The target was a bacterial CdiI immunity protein domain-containing protein, with this sequence: MGLLYPTMRRELFEYLEWLSRAPSPSSEKDQEMVDHVVHFFFDDTGLADDPLRAVGAFLYDRQEAVAVARVVAEIDQILLRYGTERPNRFYLQAPEWAELTRLAGDTYRRLVTSDTALEES

The starting design was a minibinder of 63 residues: MRYRFSFKRDDWKASLEYLIDLARFYGNREAARRLRELLRYGEDPDEVREEAVRIYWEIMNNR

This is the structural model for those sequences.
């Protein structure tokens, strides 16, 4: 089963993997990545609006879409609680970021598992 | 936080490949064509980035 837009899946992997790492709030690179992650999920791909639209495009199935939706929901909760106008290091330091890290890690491993299963057929 | 389009200067060909798929995802064949030309013929990363950013906004504004 081939996905229509595999480079969009590659970008998703890169953002999930970055999110799954312990944040470094003093890092300018990590601060910039906050903008890129929000942009990818909420603007580029429309994953925040409808992750099911990505099934067949760059997600394999509903289970992956649900996992991605959970990551998006946690980002949205952080933005709802604190607003979007804080310095980016603020979000990296927020207590809720830890749950985002955990969810992103779980989702990343799920996507890796899906790719690996297809290769071992 | 500030909205920004991310273009990877160190791997601008990978960024173009992503943008081509993004254009296709939104059904914008003209944007995809222009991006493929940039991928094949582009040489200067700064000029490529400037044009890619213009095409990106055309994709987003017309989706």
């Amino acid at each position: 089963m081939g996905l229509l837009y595999p480079t969009m899946r590659r970008e998703l992997f890169e953002y999930l993997e970055w999110l799954s790492r312990a944040p470094s709030p003093s890092s300018e690179k990590d601060q910039e990545m906050v903008d890129h992650v929000v942009h990818f999920f909420f603007d580029d791909t429309g994953l925040a609006d409808d992750p099911l639209r990505a099934v067949g495009a760059f997600l394999y199935d509903r289970q992956e879409a649900v996992a991605v939706a959970r990551v998006v929901a946690e980002i949205d909760q952080i933005l709802l609680r604190y607003g979007t106008e804080r310095p980016n290091r603020f979000y990296l330091q927020a207590p809720e970021w830890a749950e985002l890290t955990r969810l992103a890690g779980d989702t990343y491993r799920r996507l890796v598992t899906s790719d690996t299963a297809l290769e071992e057929s | 936080m500030r909205y920004r389009f991310s273009f990877k200067r160190d791997d601008w060909k990978a960024s173009l490949e992503y943008l081509i798929d993004l254009a296709r995802f939104y059904g914008n064949r003209e944007a995809a064509r222009r991006l493929r030309e940039l991928l094949r013929y582009g040489e200067d990363p700064d000029e490529v980035r400037e044009e890619a950013v213009r095409i990106y906004w055309e994709i987003m504004n017309n989706r």

The site had a few distinct parts. The binder's first helix lay across target Y5, T7 and M8, where a loop turns into a helix, and reached toward R53, A57 and F58. The binder's opening loop ran past target D35, H36 and H39, and its third helix met target D44.

All structures here were computed, as was every verdict on whether a swap strengthened, weakened or maintained binding. Each trial made one or more swaps in the binder and was compared with the parent, the best design up to that point.

## Trial 1: D21F+Y26H

Both swaps fell in the first helix. Binder D21 had rested against target Y5, T7 and M8 and hydrogen-bonded to T7, including its backbone. Binder Y26 had leaned on target R53 and hydrogen-bonded to the backbone of D44.

The pair was expected to hurt badly, and the variant could not be placed reliably on the target. Phenylalanine cannot make aspartate's hydrogen bonds, and histidine is shorter than tyrosine, so either could have been responsible.

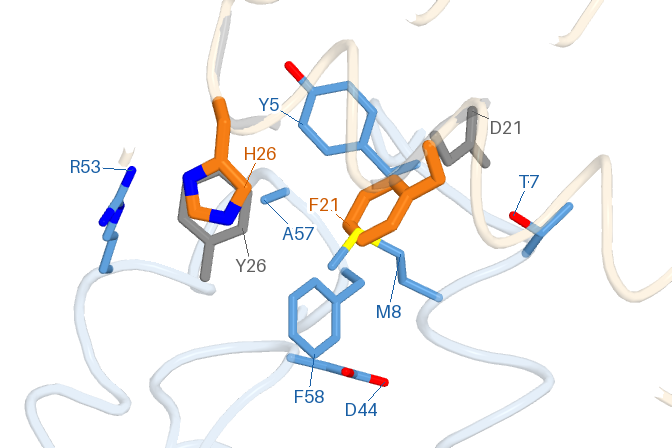
D21F+Y26H laid onto the parent's pose near target Y5, T7, M8, D44 and R53, with old side chains gray, new ones orange and target residues blue. The close-ups each come from a single predicted structure, whose polar contacts are dashed; the discussion ignores those that don't recur across predictions.

## Trial 2: Y26W

Here only binder Y26 changed, the ring beside target R53 and the D44 backbone.

Tryptophan was expected to help, and this design became the parent. W26 kept both contacts and added target T45, which binder F25 now touched too. The broader ring probably covered more surface while its NH stood in for the hydroxyl, apparently outweighing lost polar contacts to target T7, R10 and E11.

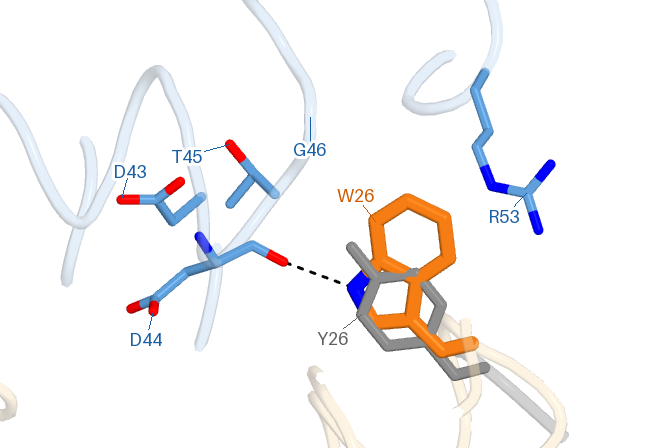
Y26W beside target D44, T45, G46 and R53.

## Trial 3: R2K

Binder R2, in the opening loop, had only grazed target D35 and E85.

Predicted binding was essentially unchanged, and the parent stayed. Lysine still brushed target D35, and small contact gains elsewhere made no evident difference. One positive side chain seemed as good as another at this fringe.

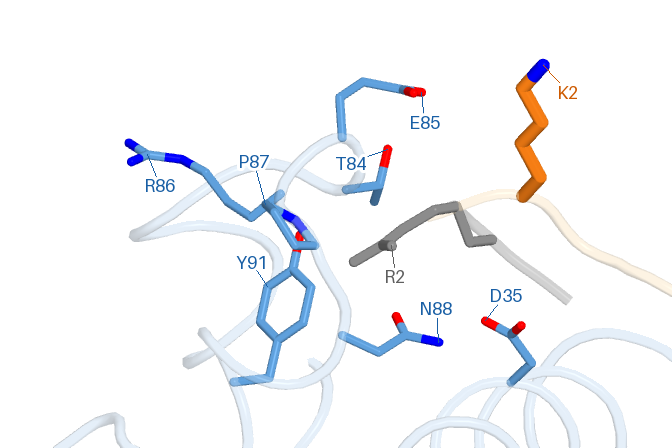
R2K near target D35, T84 and E85.

## Trial 4: R2A+Y3F

These swaps trimmed binder R2, with its glancing contacts, and took the hydroxyl off binder Y3, which had lain against target H39.

They were expected neither to help nor to hurt, and were not kept. A2 skimmed target D35, while F3 touched V38 and H39. Apparently neither the charge nor the hydroxyl mattered much.

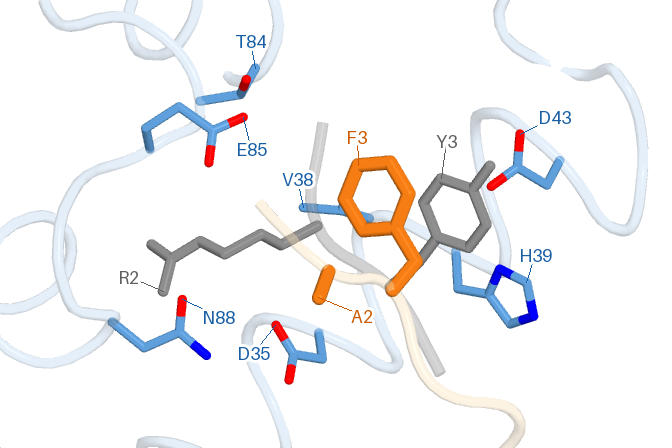
R2A+Y3F near target D35, V38 and H39.

## Trial 5: Y3W+Y18L

Binder Y3 had sat by target H39. Binder Y18, in the first helix, had nestled among target T7, M8, E11 and F40 and hydrogen-bonded to D44.

This combination was expected to hurt severely, and no trustworthy binding geometry emerged. Leucine lacks both the ring and the hydroxyl of Y18, a plausible cause, though the bulkier W3 could not be ruled out.

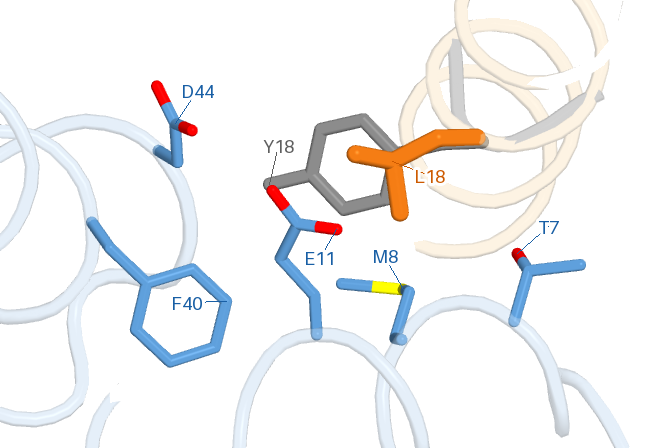
Y18L laid onto the parent's pose among target T7, M8, E11, F40 and D44.

## Trial 6: R4Y+S6P

Both swaps were in the opening loop. Binder R4 had a salt bridge to target D35 in the starting design, but in this parent it merely brushed H39. Binder S6 had rested on target H36.

Together they were expected to help, and both were carried forward. Y4 lay against target H36 and H39, the new proline just grazed target D44, and binder M1 gained a backbone hydrogen bond with target T84. The ring may have suited the histidines, or the proline may have stiffened the loop in a useful shape.

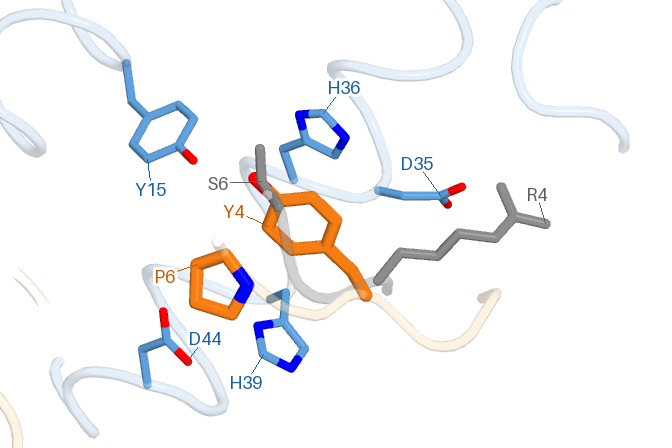
R4Y+S6P near target D35, H36, H39 and D44.

## Trial 7: D21M

This swap replaced binder D21, which had touched target Y5, T7 and M8 and hydrogen-bonded to T7.

Methionine was expected to hurt a great deal. It touched the same residues but lost the hydrogen bonds, and binder Y18 slipped off target T7 and M8. Backbone NH groups at the start of a helix lack partners within it, so the aspartate had probably been capping the target's helix, which a greasy side chain cannot do.

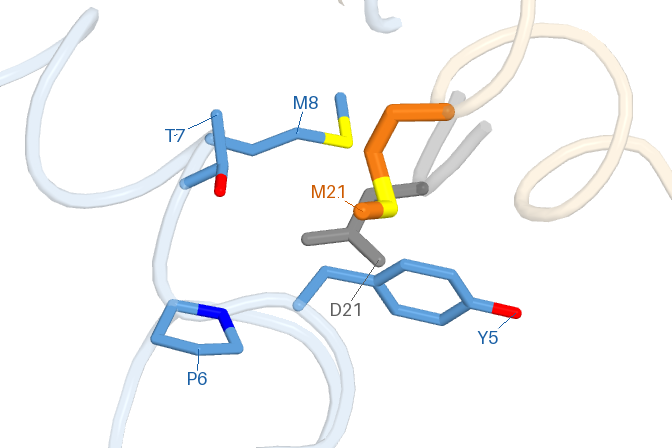
D21M beside target Y5, P6, T7 and M8.

## Trial 8: Y18V+F25Y

Binder Y18 had spanned target T7, M8, E11, F40 and D44. Binder F25 had been surrounded by target Y5, M8, T45, R53, A57 and F58.

The expectation was that these swaps would hurt heavily, and the modelled complex was too uncertain to read. Valine could have left a gap and fits helices poorly, while the added hydroxyl could have crowded a largely nonpolar pocket. Their effects were not separated.

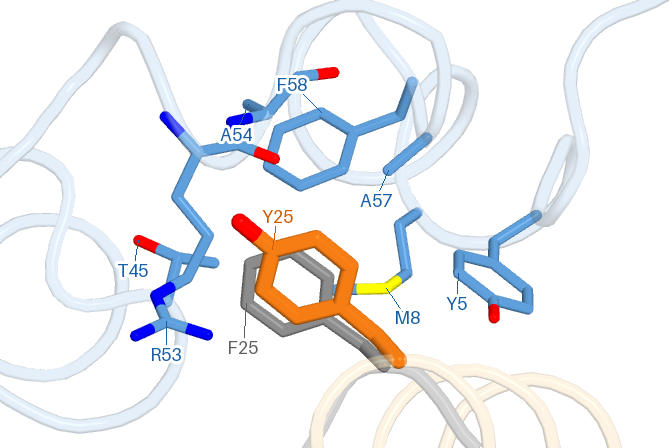
F25Y laid onto the parent's pose among target Y5, M8, T45, R53, A57 and F58.

## Trial 9: K8I+L22R

Binder K8, in the opening loop, had formed a salt bridge with target E14. Binder L22, in the first helix, had lain against target D44.

The pair was expected to hurt sharply. I8 made no lasting contact, while R22 touched target M8 and formed a salt bridge with D44. Meanwhile binder Y18 lost target F40, and binder D21 lost its bond to the target T7 backbone. The new salt bridge apparently could not pay for the missing one and the disturbed neighbors.

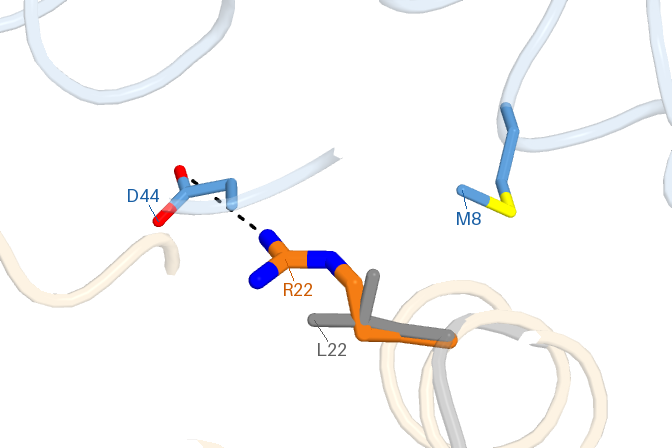
L22R beside target M8 and D44.

## Trial 10: Y4R

Binder Y4, which had lain on target H36 and H39, went back to arginine, with the proline at position 6 left in place.

No real change in binding was expected, so the parent kept its tyrosine. R4 touched target E32, D35 and H36 and formed a salt bridge with D35. Since either residue served, the gain in trial 6 probably owed more to the proline.

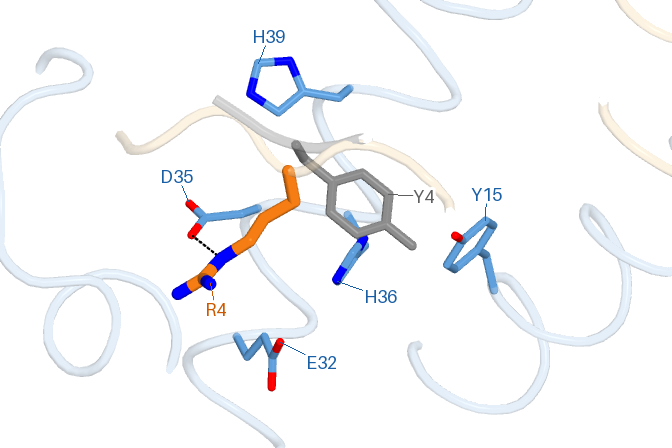
Y4R near target E32, D35, H36 and H39.

## Trial 11: W26L+M60E

Binder W26 had covered target T45 and R53 and hydrogen-bonded to the D44 backbone. Binder M60, in the third helix, had rested against target D44.

These swaps were expected to hurt greatly. L26 hardly reached target D44, E60 put a negative charge next to that aspartate, and binder Y18 lost its hydrogen bond to it. Lost ring contacts and charge repulsion could both have contributed.

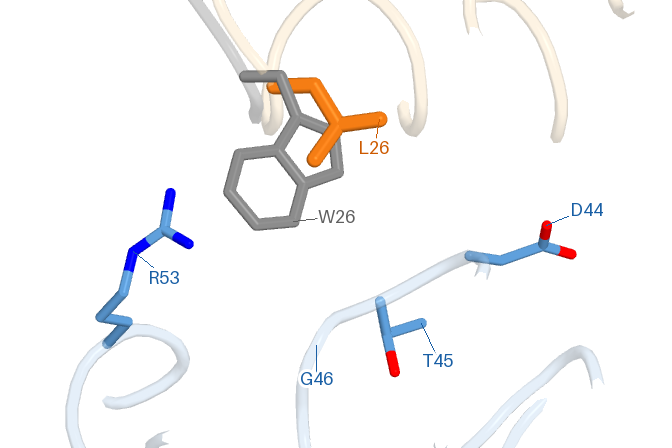
W26L near target D44, T45, G46 and R53.

## Trial 12: W26M

This time binder W26 alone was replaced, at its seat by target D44, T45 and R53.

Methionine was expected to hurt by a wide margin. It made only a faint contact with target D44, without the hydrogen bond or the contacts to T45 and R53. Being hydrophobic was evidently insufficient, and the position seemed to need a broad ring with a hydrogen-bond donor.

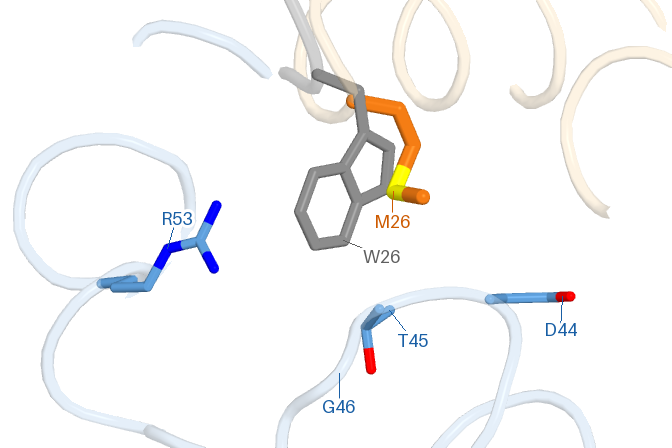
W26M near target D44, T45, G46 and R53.

## Trial 13: Y18H+D21M

Binder Y18 had reached from target T7 and M8 to E11, F40 and D44, and binder D21 had hydrogen-bonded to target T7.

The double swap was expected to hurt badly, and it yielded no dependable placement. D21M had already been very costly alone, so this said little about histidine at position 18.

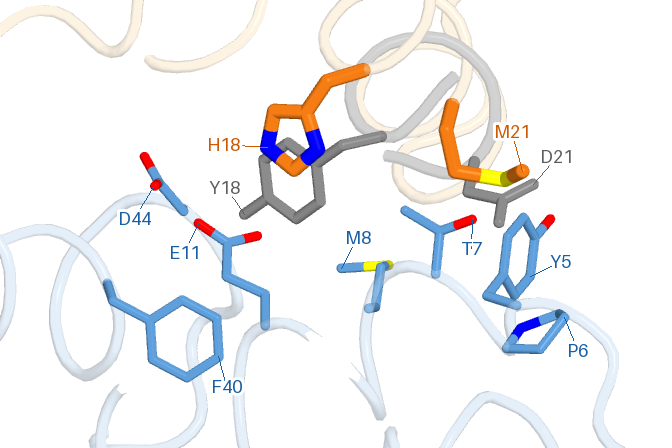
Y18H+D21M among target Y5, T7, M8, E11, F40 and D44.

## Trial 14: Y4S+W26Y

Binder Y4 had covered target H36 and H39, while binder W26 had engaged target D44, T45 and R53.

Shrinking both was expected to hurt a lot. S4 hydrogen-bonded to target H36 and, through its backbone, to H39. Y26 kept the bond to the target D44 backbone, but neither it nor binder F25 touched T45. That mirrored trial 2, although the loss of bulk at position 4 may have added to the cost.

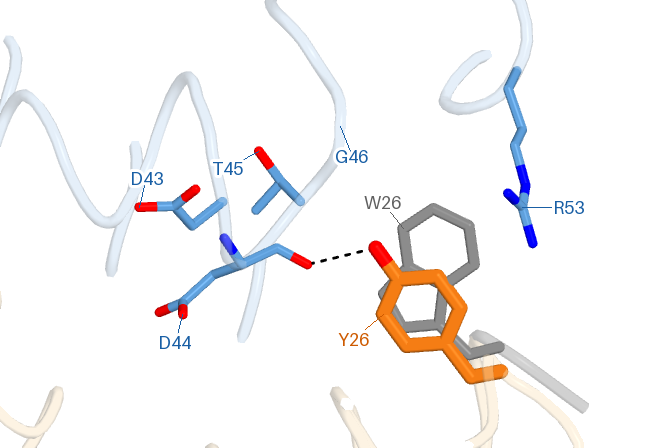
W26Y beside target D44, T45, G46 and R53.

## Trial 15: D21S

Binder D21, the hydrogen-bonding partner of target T7, became serine.

This was expected to hurt substantially. S21 still touched target Y5 and M8 but lost T7 altogether, as did binder Y18. Polarity alone seemed inadequate, probably because serine is too short and lacks the charge.

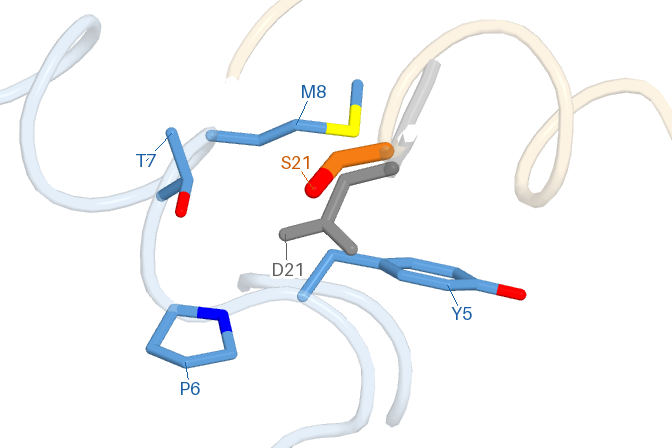
D21S beside target Y5, P6, T7 and M8.

## Trial 16: A14Y+D21E

Binder A14, in the first helix, had no persistent target contact in this parent. Binder D21 had sat against target Y5, T7 and M8, hydrogen-bonded to T7.

The two swaps were expected to help, and the variant became the parent. Y14 lay on target T7 and R10 and hydrogen-bonded to E11. E21 kept the aspartate's contacts and added a hydrogen bond to the target M8 backbone. The ring may have filled unused space and the longer acid may have capped the helix better, but neither was tried alone.

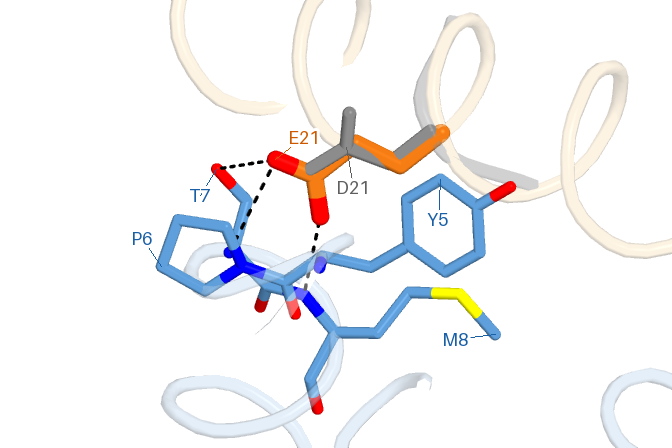
D21E beside target Y5, P6, T7 and M8.

## Trial 17: K8L+E21L

Binder K8 had formed salt bridges with target E11 and E14, and binder E21 had hydrogen-bonded to target T7 and M8.

The leucines were expected to hurt severely, and left the binder's position on the target unresolved. Removing the acid at position 21 had been costly before, though the loss of the lysine's charge may also have counted.

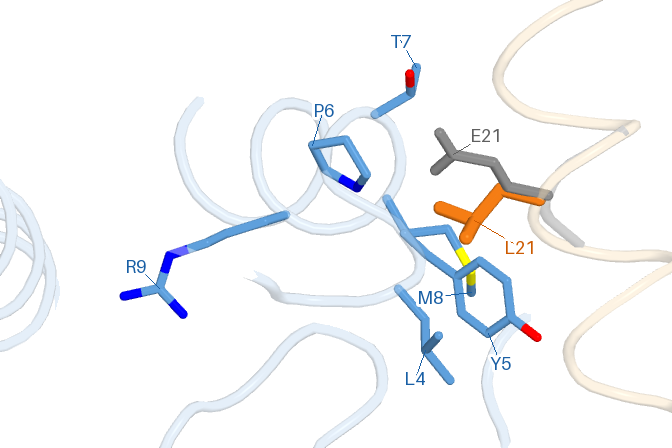
E21L laid onto the parent's pose near target Y5, P6, T7 and M8.

## Trial 18: E21Q+L22Y

Binder E21 had bonded to the backbone of target T7 and M8, and binder L22 had rested on target D44.

A large loss was predicted, with the pair expected to hurt despite keeping many contacts. Q21 held target T7 but lost the bond to M8. Y22 touched target D44, while binder M60 lost that contact and binder Y18 lost target F40. A neutral amide may cap the helix less well, and the larger ring may have displaced its neighbors.

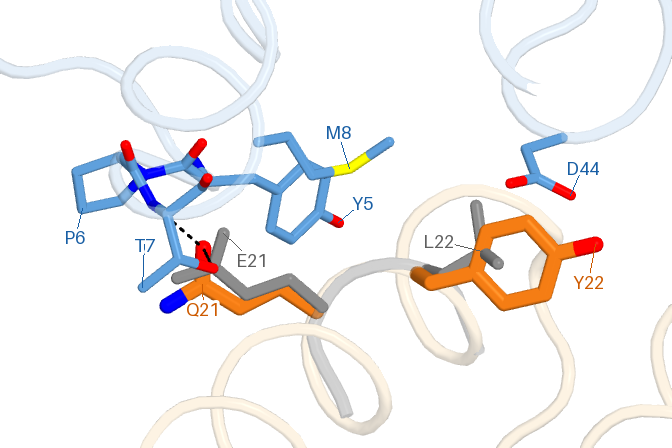
E21Q+L22Y near target Y5, T7, M8 and D44.

## The final design

The best design came from trial 16 and carried R4Y+S6P+A14Y+D21E+Y26W. It was expected to bind far better than the start, and its interface was modelled with confidence.

Its sequence was: MRYYFPFKRDDWKYSLEYLIELARFWGNREAARRLRELLRYGEDPDEVREEAVRIYWEIMNNR

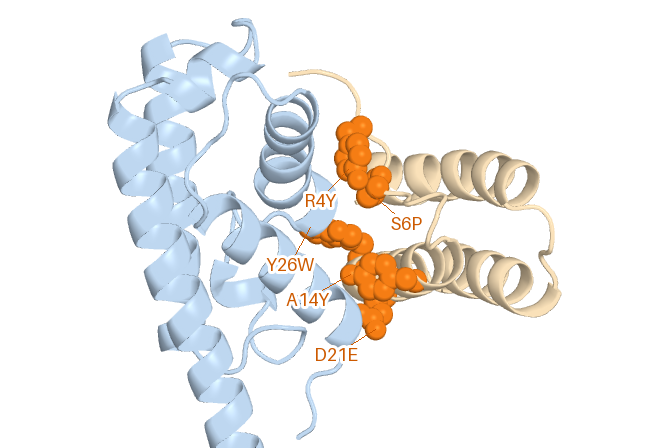
The whole final complex, with the target pale blue, the binder pale orange and the side chains that differ from the start as orange spheres.

## What this target wants

The predictions favored an interface carried by the binder's first helix. The clearest needs were an acid at position 21, facing the backbone of target T7 and M8, and tryptophan at 26, bonding to the target D44 backbone and covering T45 and R53. Methionine at either position, or serine at 21, was predicted to weaken binding greatly.

The best design also had binder Y14 by target R10 and E11, binder Y18 between target M8, F40 and D44, and binder F25 in the pocket by target Y5, A57 and F58. Binder K8 paired with target E11 and E14, while binder L22 and M60 rested on target D44. These positions were changed only in pairs, so their individual worth remained uncertain.

The opening loop was more forgiving at positions 2 to 4, with tyrosine or arginine serving at 4, and proline appeared useful at 6. Overall, the predictions argued against shrinking the helix's aromatic side chains, removing the acid at 21, or placing bulkier or negative side chains at 22 and 60 beside target D44.